An antibody Fv against lumazine synthase

The binder covers a largely helical surface of 6,7-dimethyl-8-ribityllumazine synthase from Pseudomonadota, where acidic side chains lie among polar and hydrophobic ones. Every structure and binding effect described here is computed, not measured.

Target: MKKITVDLNGKDLRIGIVLSRFNSNIGEGLLKACVDQLHKLGVADDDITLATVPGALEAPAILLQMADSEQFDGLIALGAVIRGETYHFEVVSNESARGISDVQLSTGIPIANAILTTENDEQAEARVAVKGAEAADVVVEMINLLKQL

Starting design: VH: QVQLQESGPGLVKPSETLSLTCTVSGYSISSGGWWGWIRQPPGKGLEWIGSIFNGEITWYNPSLKTRVTISVDTSKNQFSLKLSSVTAADTAVYYCARINYLETDDGRSSSNAFDIWGQGTMVTVSS VL: QSALTQPPSASGSPGQSVTISCTGTSSNNLGLFPVSWYQQHPGKAPKLMIYEDSNRPSGVPDRFSGSKSGNTASLTVSGLQAEDEADYYCSSIDDDFNRVFGGGTKLTVL

Folding the sequences together gives this model.
Amino acid sequence: MKKITVDLNGKDLRIGIVLSRFNSNIGEGLLKACVDQLHKLGVADDDITLATVPGALEAPAILLQMADSEQFDGLIALGAVIRGETYHFEVVSNESARGISDVQLSTGIPIANAILTTENDEQAEARVAVKGAEAADVVVEMINLLKQL
Amino acid sequence: QVQLQESGPGLVKPSETLSLTCTVSGYSISSGGWWGWIRQPPGKGLEWIGSIFNGEITWYNPSLKTRVTISVDTSKNQFSLKLSSVTAADTAVYYCARINYLETDDGRSSSNAFDIWGQGTMVTVSS
Amino acid sequence: QSALTQPPSASGSPGQSVTISCTGTSSNNLGLFPVSWYQQHPGKAPKLMIYEDSNRPSGVPDRFSGSKSGNTASLTVSGLQAEDEADYYCSSIDDDFNRVFGGGTKLTVL
Repeated sequence: MKKITVDLNGKDLRIGIVLSRFNSNIGEGLLKACVDQLHKLGVADDDITLATVPGALEAPAILLQMADSEQFDGLIALGAVIRGETYHFEVVSNESARGISDVQLSTGIPIANAILTTENDEQAEARVAVKGAEAADVVVEMINLLKQL
Repeated sequence: QVQLQESGPGLVKPSETLSLTCTVSGYSISSGGWWGWIRQPPGKGLEWIGSIFNGEITWYNPSLKTRVTISVDTSKNQFSLKLSSVTAADTAVYYCARINYLETDDGRSSSNAFDIWGQGTMVTVSS
Repeated sequence: QSALTQPPSASGSPGQSVTISCTGTSSNNLGLFPVSWYQQHPGKAPKLMIYEDSNRPSGVPDRFSGSKSGNTASLTVSGLQAEDEADYYCSSIDDDFNRVFGGGTKLTVL
């Protein structure tokens, strides 16, 4: 059995990040954890580009433009959607994730989706450090995996 | 009822390290949230020093970044400020504060405002 | 570094209304991030009066109202009372995600 090995070397990788400003404290924490992890993986700070959007529903459009620009090796989506009183939570959560998946599959660029979708604020807070860092690991691994195919 | 109380020396010599502790009651600091330090020089406005989230993630005011450390001691339910190499310009009232989740008019949750503050403690930097 | 701009003082007579402005800069665009307002009486800690541009925490009278248009936020205090005499600070986040405060406005009730 031939195995493609996992490669977490981020050197010379160009990363685009789209951050939703809705629930901005959660997003800021995700961003800090994500960027710190990208640096640990060897991604240079100058190779990271950040764009912000009003909310999770706007993220797919900007991710698509970043993918089409051919300036990036991989993309990361950060933010939080926290359940409120209405069905709006399900609409935002589902359509944001669907849009991001559509961009990834139609363009071939790897996108790590770390827009949290949680039932309450405490669940989101508990996941910030872990999910922010995992987004960096995921995008770097996926970029390197695609290069080996 | 969440309550915050600053403690530490009121007088610090120039070039030494200012060290303050905020004791939190009515909430477990390990349960999350943003915990911050803000200062106010006599007769002047408020200046954000920095914040710590979930005991791990820190943001520091760029003007103070090289001199500031904020940390958490979960066993004592406290968070702390250390400000190194102080000068007279660091004389101020120091407040600890918490960002709390507050519901907006449209039913969403907000986490961007400091809604719970300590009483403040005056720190004077003097020879 | 950029700060939010507030008038240094404002005044009104009991029963009247006063509006305090808070204007951002290019690096502190208030249209992009939520604005909060704090009241501070002498010798006391600040108290949150408005969050997310226009919302009041529990216990804050409805005569305090906030609004935002473009890069300018406003705190309006209607039905002025003597106890409203205090310093008022706006606060937001700059484009590097640093917390910032305005310089403060001393409100005097005549």

Binder residues carry H: for the heavy chain or L: for the light chain, and target residues have no prefix. Numbering is sequential along each chain. Each round starts from the best design so far, and its swaps are kept only if predicted binding improves.

Is predicted binding gained or reduced with H:Asn100Gly + H:Asn112Asp? Reduced. Both sit in CDR-H3, where H:Asn112 hydrogen-bonds to Ser24 and H:Asn100 has no lasting contact. The variant cannot be placed reliably on the target, so contacts cannot explain the drop.

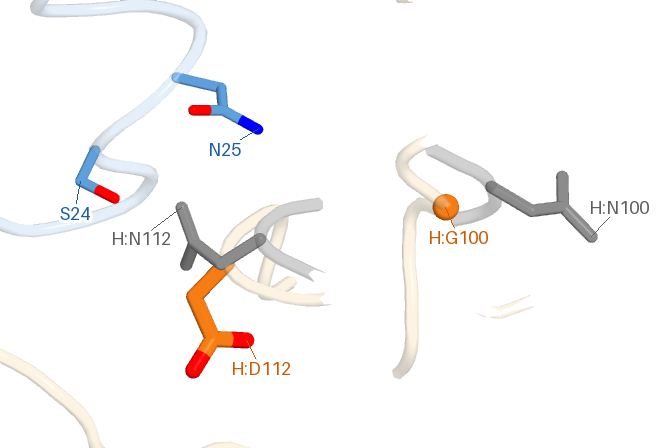
H:Asn112Asp and H:Asn100Gly near Ser24 and Asn25, with old side chains gray, new ones orange and target residues blue. Each close-up shows one of several predicted models, with close polar atoms joined by dashes; only those that persist from model to model count as bonds in the text.

In which direction does L:Pro34Tyr + L:Phe97Leu push predicted binding? Sharply upward. In CDR-L1, tyrosine packs against Arg21 and Ser24, where proline had no stable contact. In CDR-L3, leucine retains Leu31 but gives up phenylalanine's contacts with Leu19 and Glu28. The binder shifts: H:Asn112 now engages Glu28, while hydrogen bonds from H:Gly33 to Glu125 and H:Ser109 to Asp121 disappear. The added aromatic surface may favor this pose, though neither swap is tested alone. Both carry forward.

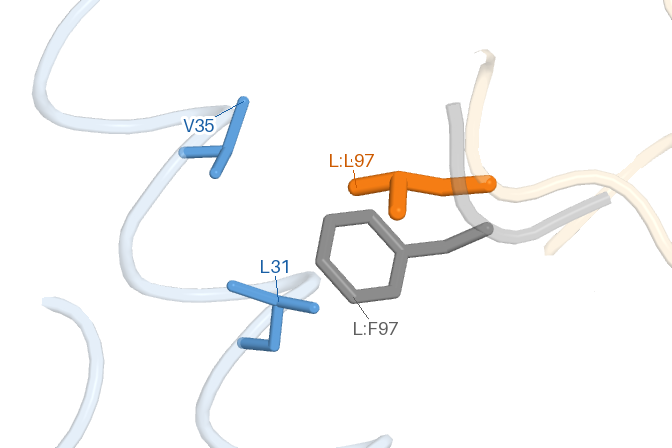
L:Phe97Leu beside Leu31 and Val35, with the old binder overlaid on the new pose.

Is H:Ser31Thr + L:Leu97Val a predicted improvement over the best design so far? No, it's a step backward. Threonine in CDR-H1 only grazes Glu125, where serine grazed Glu122 too. Valine still meets Leu31. The shorter side chain may fit less snugly, but the contacts hardly change.

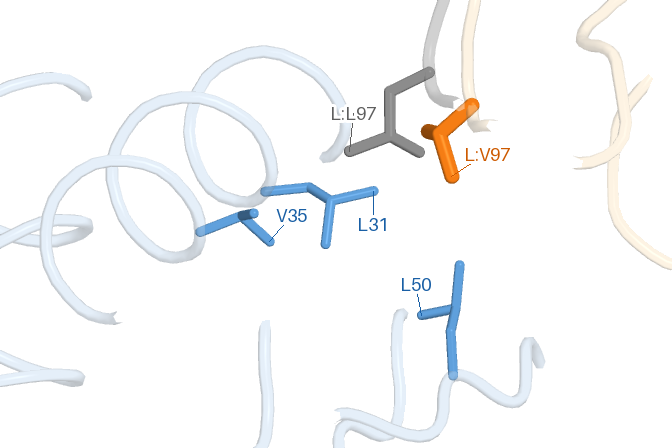
L:Leu97Val near Leu31, Val35 and Leu50.

With H:Gly107Phe + H:Arg108Lys, would the binder be expected to hold on more firmly? No, less firmly. In CDR-H3, phenylalanine adds packing against Phe22 and His88, and lysine's backbone bonds to Asn23 and Ile82. However, arginine's salt bridge to Asp121 is gone. That loss, or the reduced flexibility without glycine, may outweigh the additions.

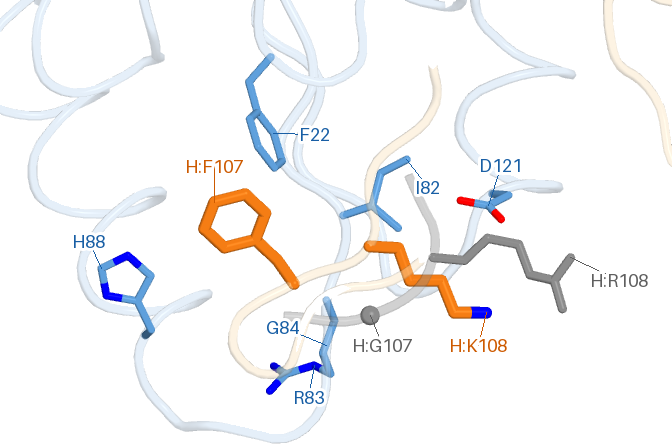
H:Arg108Lys and H:Gly107Phe near Phe22, Ile82, His88 and Asp121.

Does H:Trp59Tyr + H:Asn112Gln raise or reduce predicted binding? It reduces it greatly. Tryptophan in CDR-H2 lies against Glu28 and Lys32, whereas the smaller tyrosine keeps only Lys32. Glutamine preserves asparagine's bonds to Ser24 and Glu28 and adds packing on Asn25, so the lost ring surface is the more visible suspect.

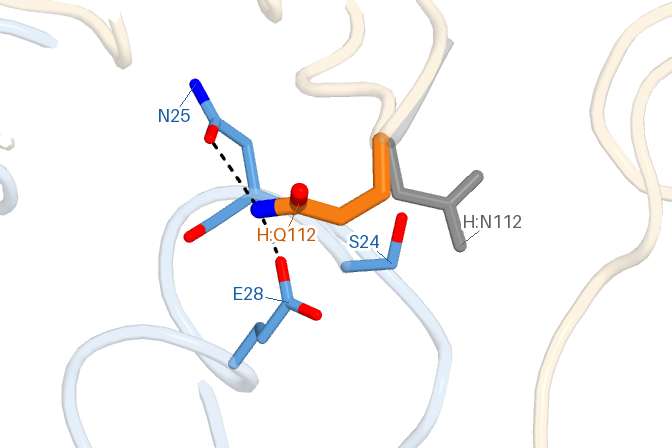
H:Asn112Gln beside Ser24, Asn25 and Glu28.

Which way does H:Ser109Pro + L:Phe33Tyr + L:Arg99Ser move predicted binding? Steeply downward. Beforehand, L:Phe33 in CDR-L1 rests on Glu28, Leu31 and Leu50, while H:Ser109 in CDR-H3 brushes Asn23 and L:Arg99 in CDR-L3 brushes Glu28. No dependable pose emerges afterward. A hydroxyl may suit the leucine patch poorly, but any of the swaps could be responsible.

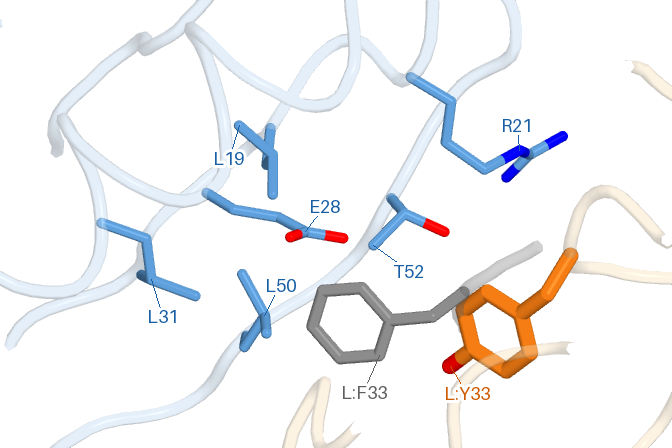
L:Phe33Tyr near Glu28, Leu31 and Leu50.

Does H:Asn54Leu + H:Tyr101His + H:Arg108His improve on the best design so far? No, it's a predicted step backward. Leucine in CDR-H2 turns a glancing contact with Glu125 into packing. In CDR-H3, however, tyrosine's hydrogen bond to Glu125 and arginine's salt bridge to Asp121 both vanish. Histidine, shorter and mostly uncharged, seems a poor substitute beside these acids.

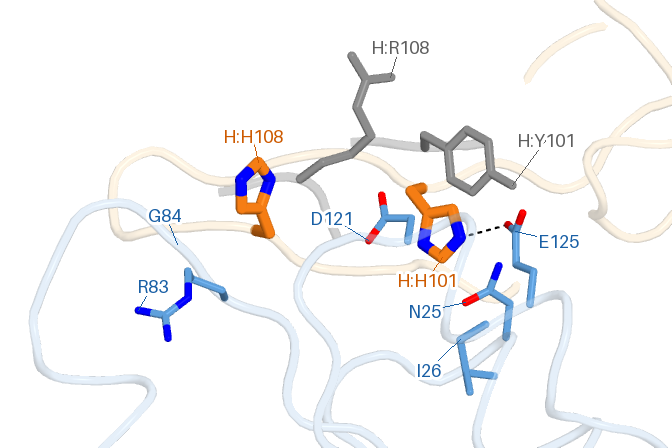
H:Arg108His and H:Tyr101His near Asp121 and Glu125.

Would H:Phe53Leu + H:Asn54Ser give a firmer modelled grip? No, a looser one. In CDR-H2, phenylalanine covers Glu125 and Val128, but leucine reaches only Glu125. Serine loses asparagine's faint contacts with Glu125 and Ala126. H:Gly33 regains its bond to Glu125, apparently too little to offset the lost hydrophobic cover.

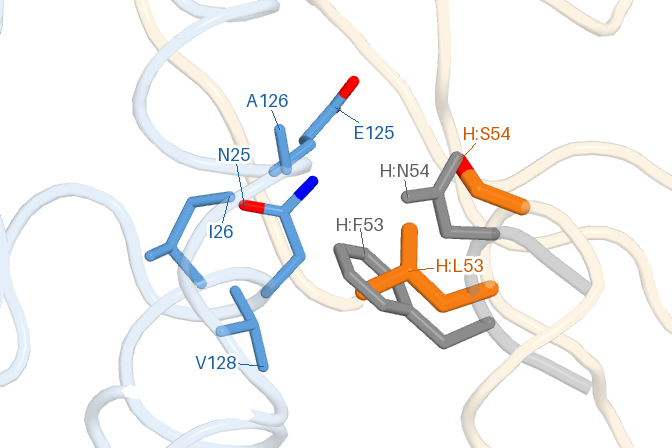
H:Phe53Leu and H:Asn54Ser near Glu125, Ala126 and Val128.

Is predicted binding gained or reduced with H:Gly32Pro + H:Arg108Met + H:Ser110Arg? Reduced. Proline in CDR-H1 packs on Glu125, which glycine only skimmed. Methionine loses the Asp121 salt bridge, but the new arginine, replacing a loosely touching serine, restores it and packs against Asn23 and Ile82. These contacts do not explain the decline, though proline might strain its loop.

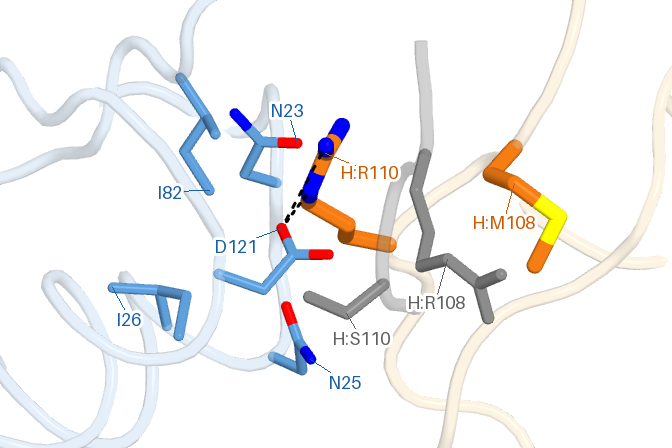
H:Ser110Arg and H:Arg108Met near Asn23, Ile82 and Asp121.

In which direction does H:Asn112Tyr + L:Tyr34Gln push predicted binding? Far downward. Tyrosine at H:112 packs on Ser24 but loses the hydrogen bonds to Ser24 and Glu28. Glutamine gives up the light-chain ring's contacts with Arg21 and Ser24. The binder shifts, and L:Leu32 leaves Thr52 for Arg21, as in the starting design. The original pair may help hold the newer pose.

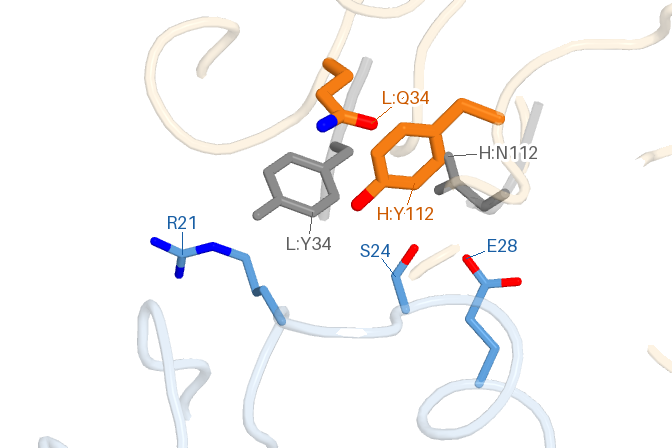
H:Asn112Tyr and L:Tyr34Gln near Arg21, Ser24 and Glu28.

Is H:Phe53Arg + H:Glu56Gln + L:Phe33Val a predicted improvement? No, it's a long step backward. It replaces the ring on Val128, the CDR-H2 glutamate on Ala129 and the ring on Leu31 and Leu50. The resulting pose is too uncertain to read, but removing both aromatic contacts with hydrophobic patches is a plausible cause.

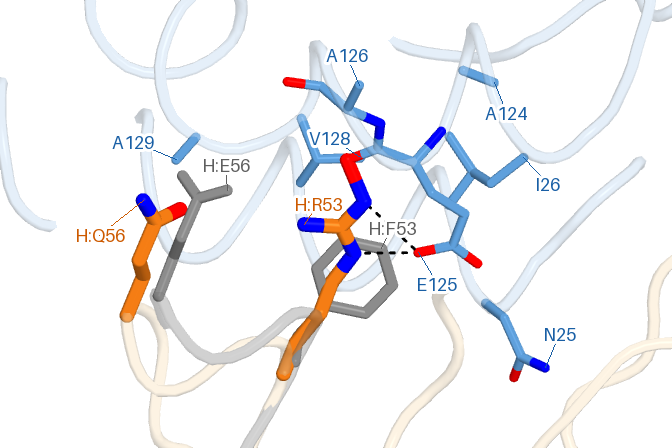
H:Phe53Arg and H:Glu56Gln near Glu125, Val128 and Ala129.

With H:Ile99Tyr + H:Tyr101Phe + H:Ser110Pro, would the modelled hold be firmer? No, less firm. Within CDR-H3, the new tyrosine bonds to Glu28, where isoleucine only brushed Asn25, and proline makes little contact, like the serine before it. Phenylalanine packs on Asn25 but lacks the hydroxyl that bonded to Glu125. H:Asn112 also loses its bonds to Ser24 and Glu28, suggesting a costly exchange of partners.

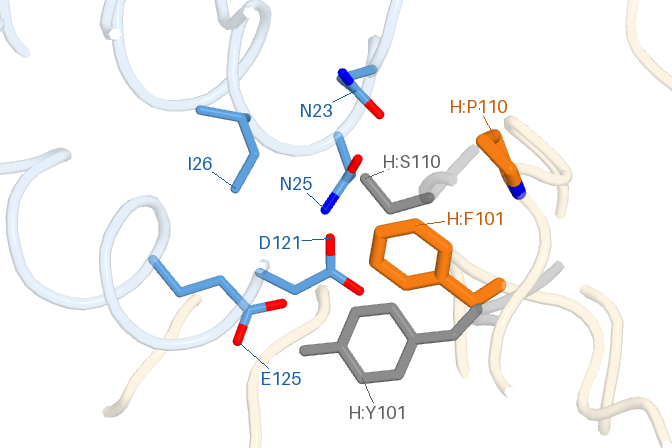
H:Tyr101Phe and H:Ser110Pro near Asn23, Asn25 and Glu125.

Does H:Gly32Asp + H:Asp106Glu raise or reduce predicted binding? It reduces it. Aspartate brings a negative charge close to Glu125, where glycine had none, and probably repels it. In CDR-H3, glutamate loses marginal contacts with Gly84 and Glu85.

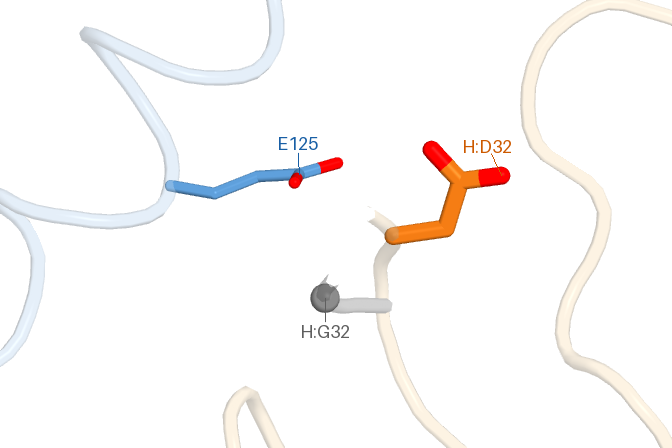
H:Gly32Asp beside Glu125.

Which way does L:Leu32Tyr + L:Val35Ala move predicted binding? Sharply downward. In CDR-L1, tyrosine keeps the backbone bond to Thr52 but loses leucine's packing there. Neither valine nor alanine has a lasting target contact. So small a change hardly explains the fall, although valine may support the loop from within.

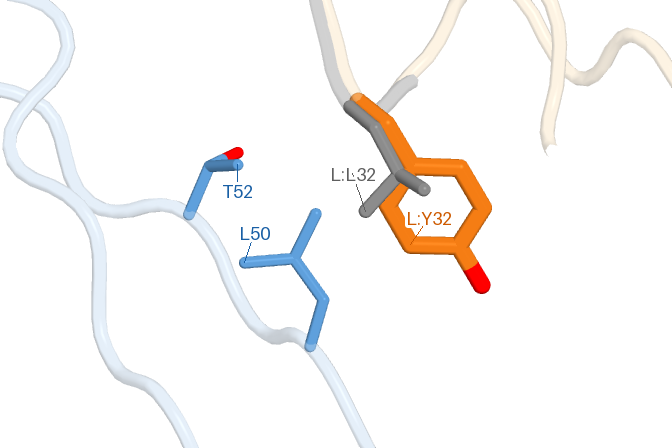
L:Leu32Tyr near Leu50 and Thr52.

Does H:Trp59Tyr + H:Asp106Thr + H:Ser111Leu improve on the best design so far? No, it's a large predicted setback. Threonine gains packing on Phe22 and His88, but tyrosine loses both Glu28 and Lys32, and leucine in CDR-H3 loses serine's light contacts with Ser24 and Asn25. H:Trp34 also loses its bond to the Asn25 backbone. H:Trp59Tyr again accompanies a steep drop, suggesting that the larger ring matters.

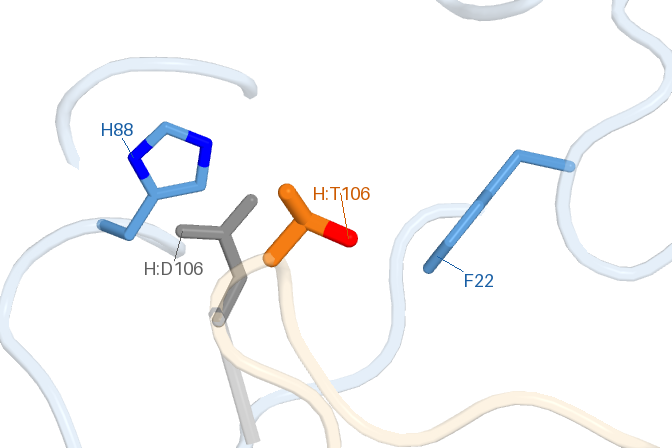
H:Asp106Thr near Phe22 and His88, with the old binder overlaid on the new pose.

Would H:Trp34Tyr + H:Asp105Ser + H:Asp106Glu give a firmer predicted hold? No, a weaker one. In CDR-H1, tyrosine packs on Asn25 without tryptophan's hydrogen bonds to it. In CDR-H3, H:105 stays clear of the target and H:106 remains marginal. L:Asp96 also ends up near the like-charged Asp45. The lost bonds may matter here, with no new one to compensate.

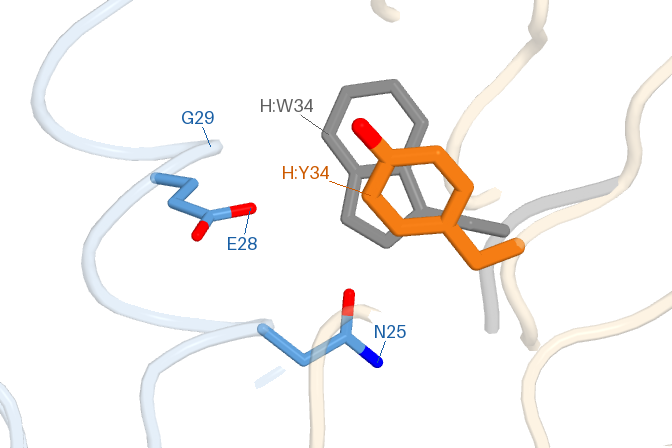
H:Trp34Tyr near Asn25, Glu28 and Gly29.

Is predicted binding gained or reduced with H:Trp34Tyr + H:Asn100Gly + H:Asn112Asp? Gained. Tyrosine again trades the Asn25 bonds for packing, but now also hydrogen-bonds to Glu28. Glycine just reaches Asn25. Aspartate keeps the backbone bond to Ser24 and packs on Ser24 and Glu28, though it loses the Glu28 hydrogen bond and sets like charges together. Perhaps glycine makes room for tyrosine to take over that bond. Each swap appeared in an earlier losing round, so context seems decisive, and none earns sole credit. All three are kept.

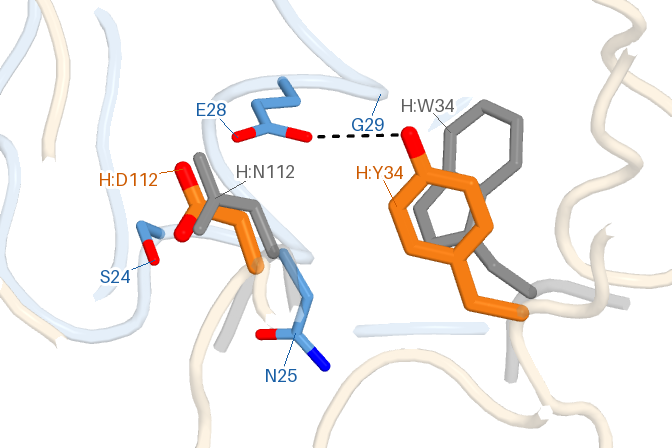
H:Asn112Asp and H:Trp34Tyr near Ser24, Asn25 and Glu28.

The best design overall combines L:Pro34Tyr + L:Phe97Leu with H:Trp34Tyr + H:Asn100Gly + H:Asn112Asp. Its interface is modelled with confidence, and it is predicted to bind far better than the start.

Final design: VH: QVQLQESGPGLVKPSETLSLTCTVSGYSISSGGYWGWIRQPPGKGLEWIGSIFNGEITWYNPSLKTRVTISVDTSKNQFSLKLSSVTAADTAVYYCARIGYLETDDGRSSSDAFDIWGQGTMVTVSS VL: QSALTQPPSASGSPGQSVTISCTGTSSNNLGLFYVSWYQQHPGKAPKLMIYEDSNRPSGVPDRFSGSKSGNTASLTVSGLQAEDEADYYCSSIDDDLNRVFGGGTKLTVL

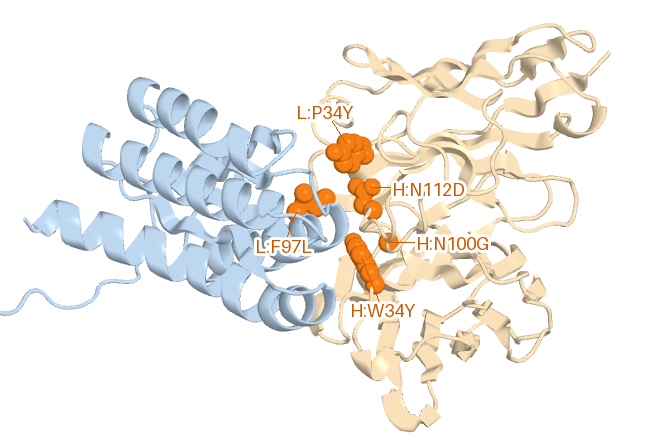
The final complex, with the target pale blue, the binder pale orange and side chains that differ from the start as orange spheres.

What does this target want from a binder? The predictions favor broad aromatic side chains: H:Phe53 over Ile26 and Val128, H:Trp59 over Gly29 and Lys32, L:Phe33 over Leu31 and Leu50, and L:Tyr34 against Arg21 and Ser24. They favor leucines at L:32 and L:97, against Thr52 and Leu31. For the target's acids, they favor hydrogen-bond donors and positive charges: H:Tyr101 for Glu125, H:Arg108 for Asp121, and H:Tyr34 and L:Arg99 for Glu28. A compact polar residue suits H:112, with aspartate favored only alongside H:Tyr34 and H:Gly100.

The predictions discourage shrinking the rings at H:53 and H:59, replacing H:Arg108 or placing an acid beside Glu125, and extra contacts around Phe22 and His88 bring no net gain. Because every round combines swaps, these preferences remain inferences.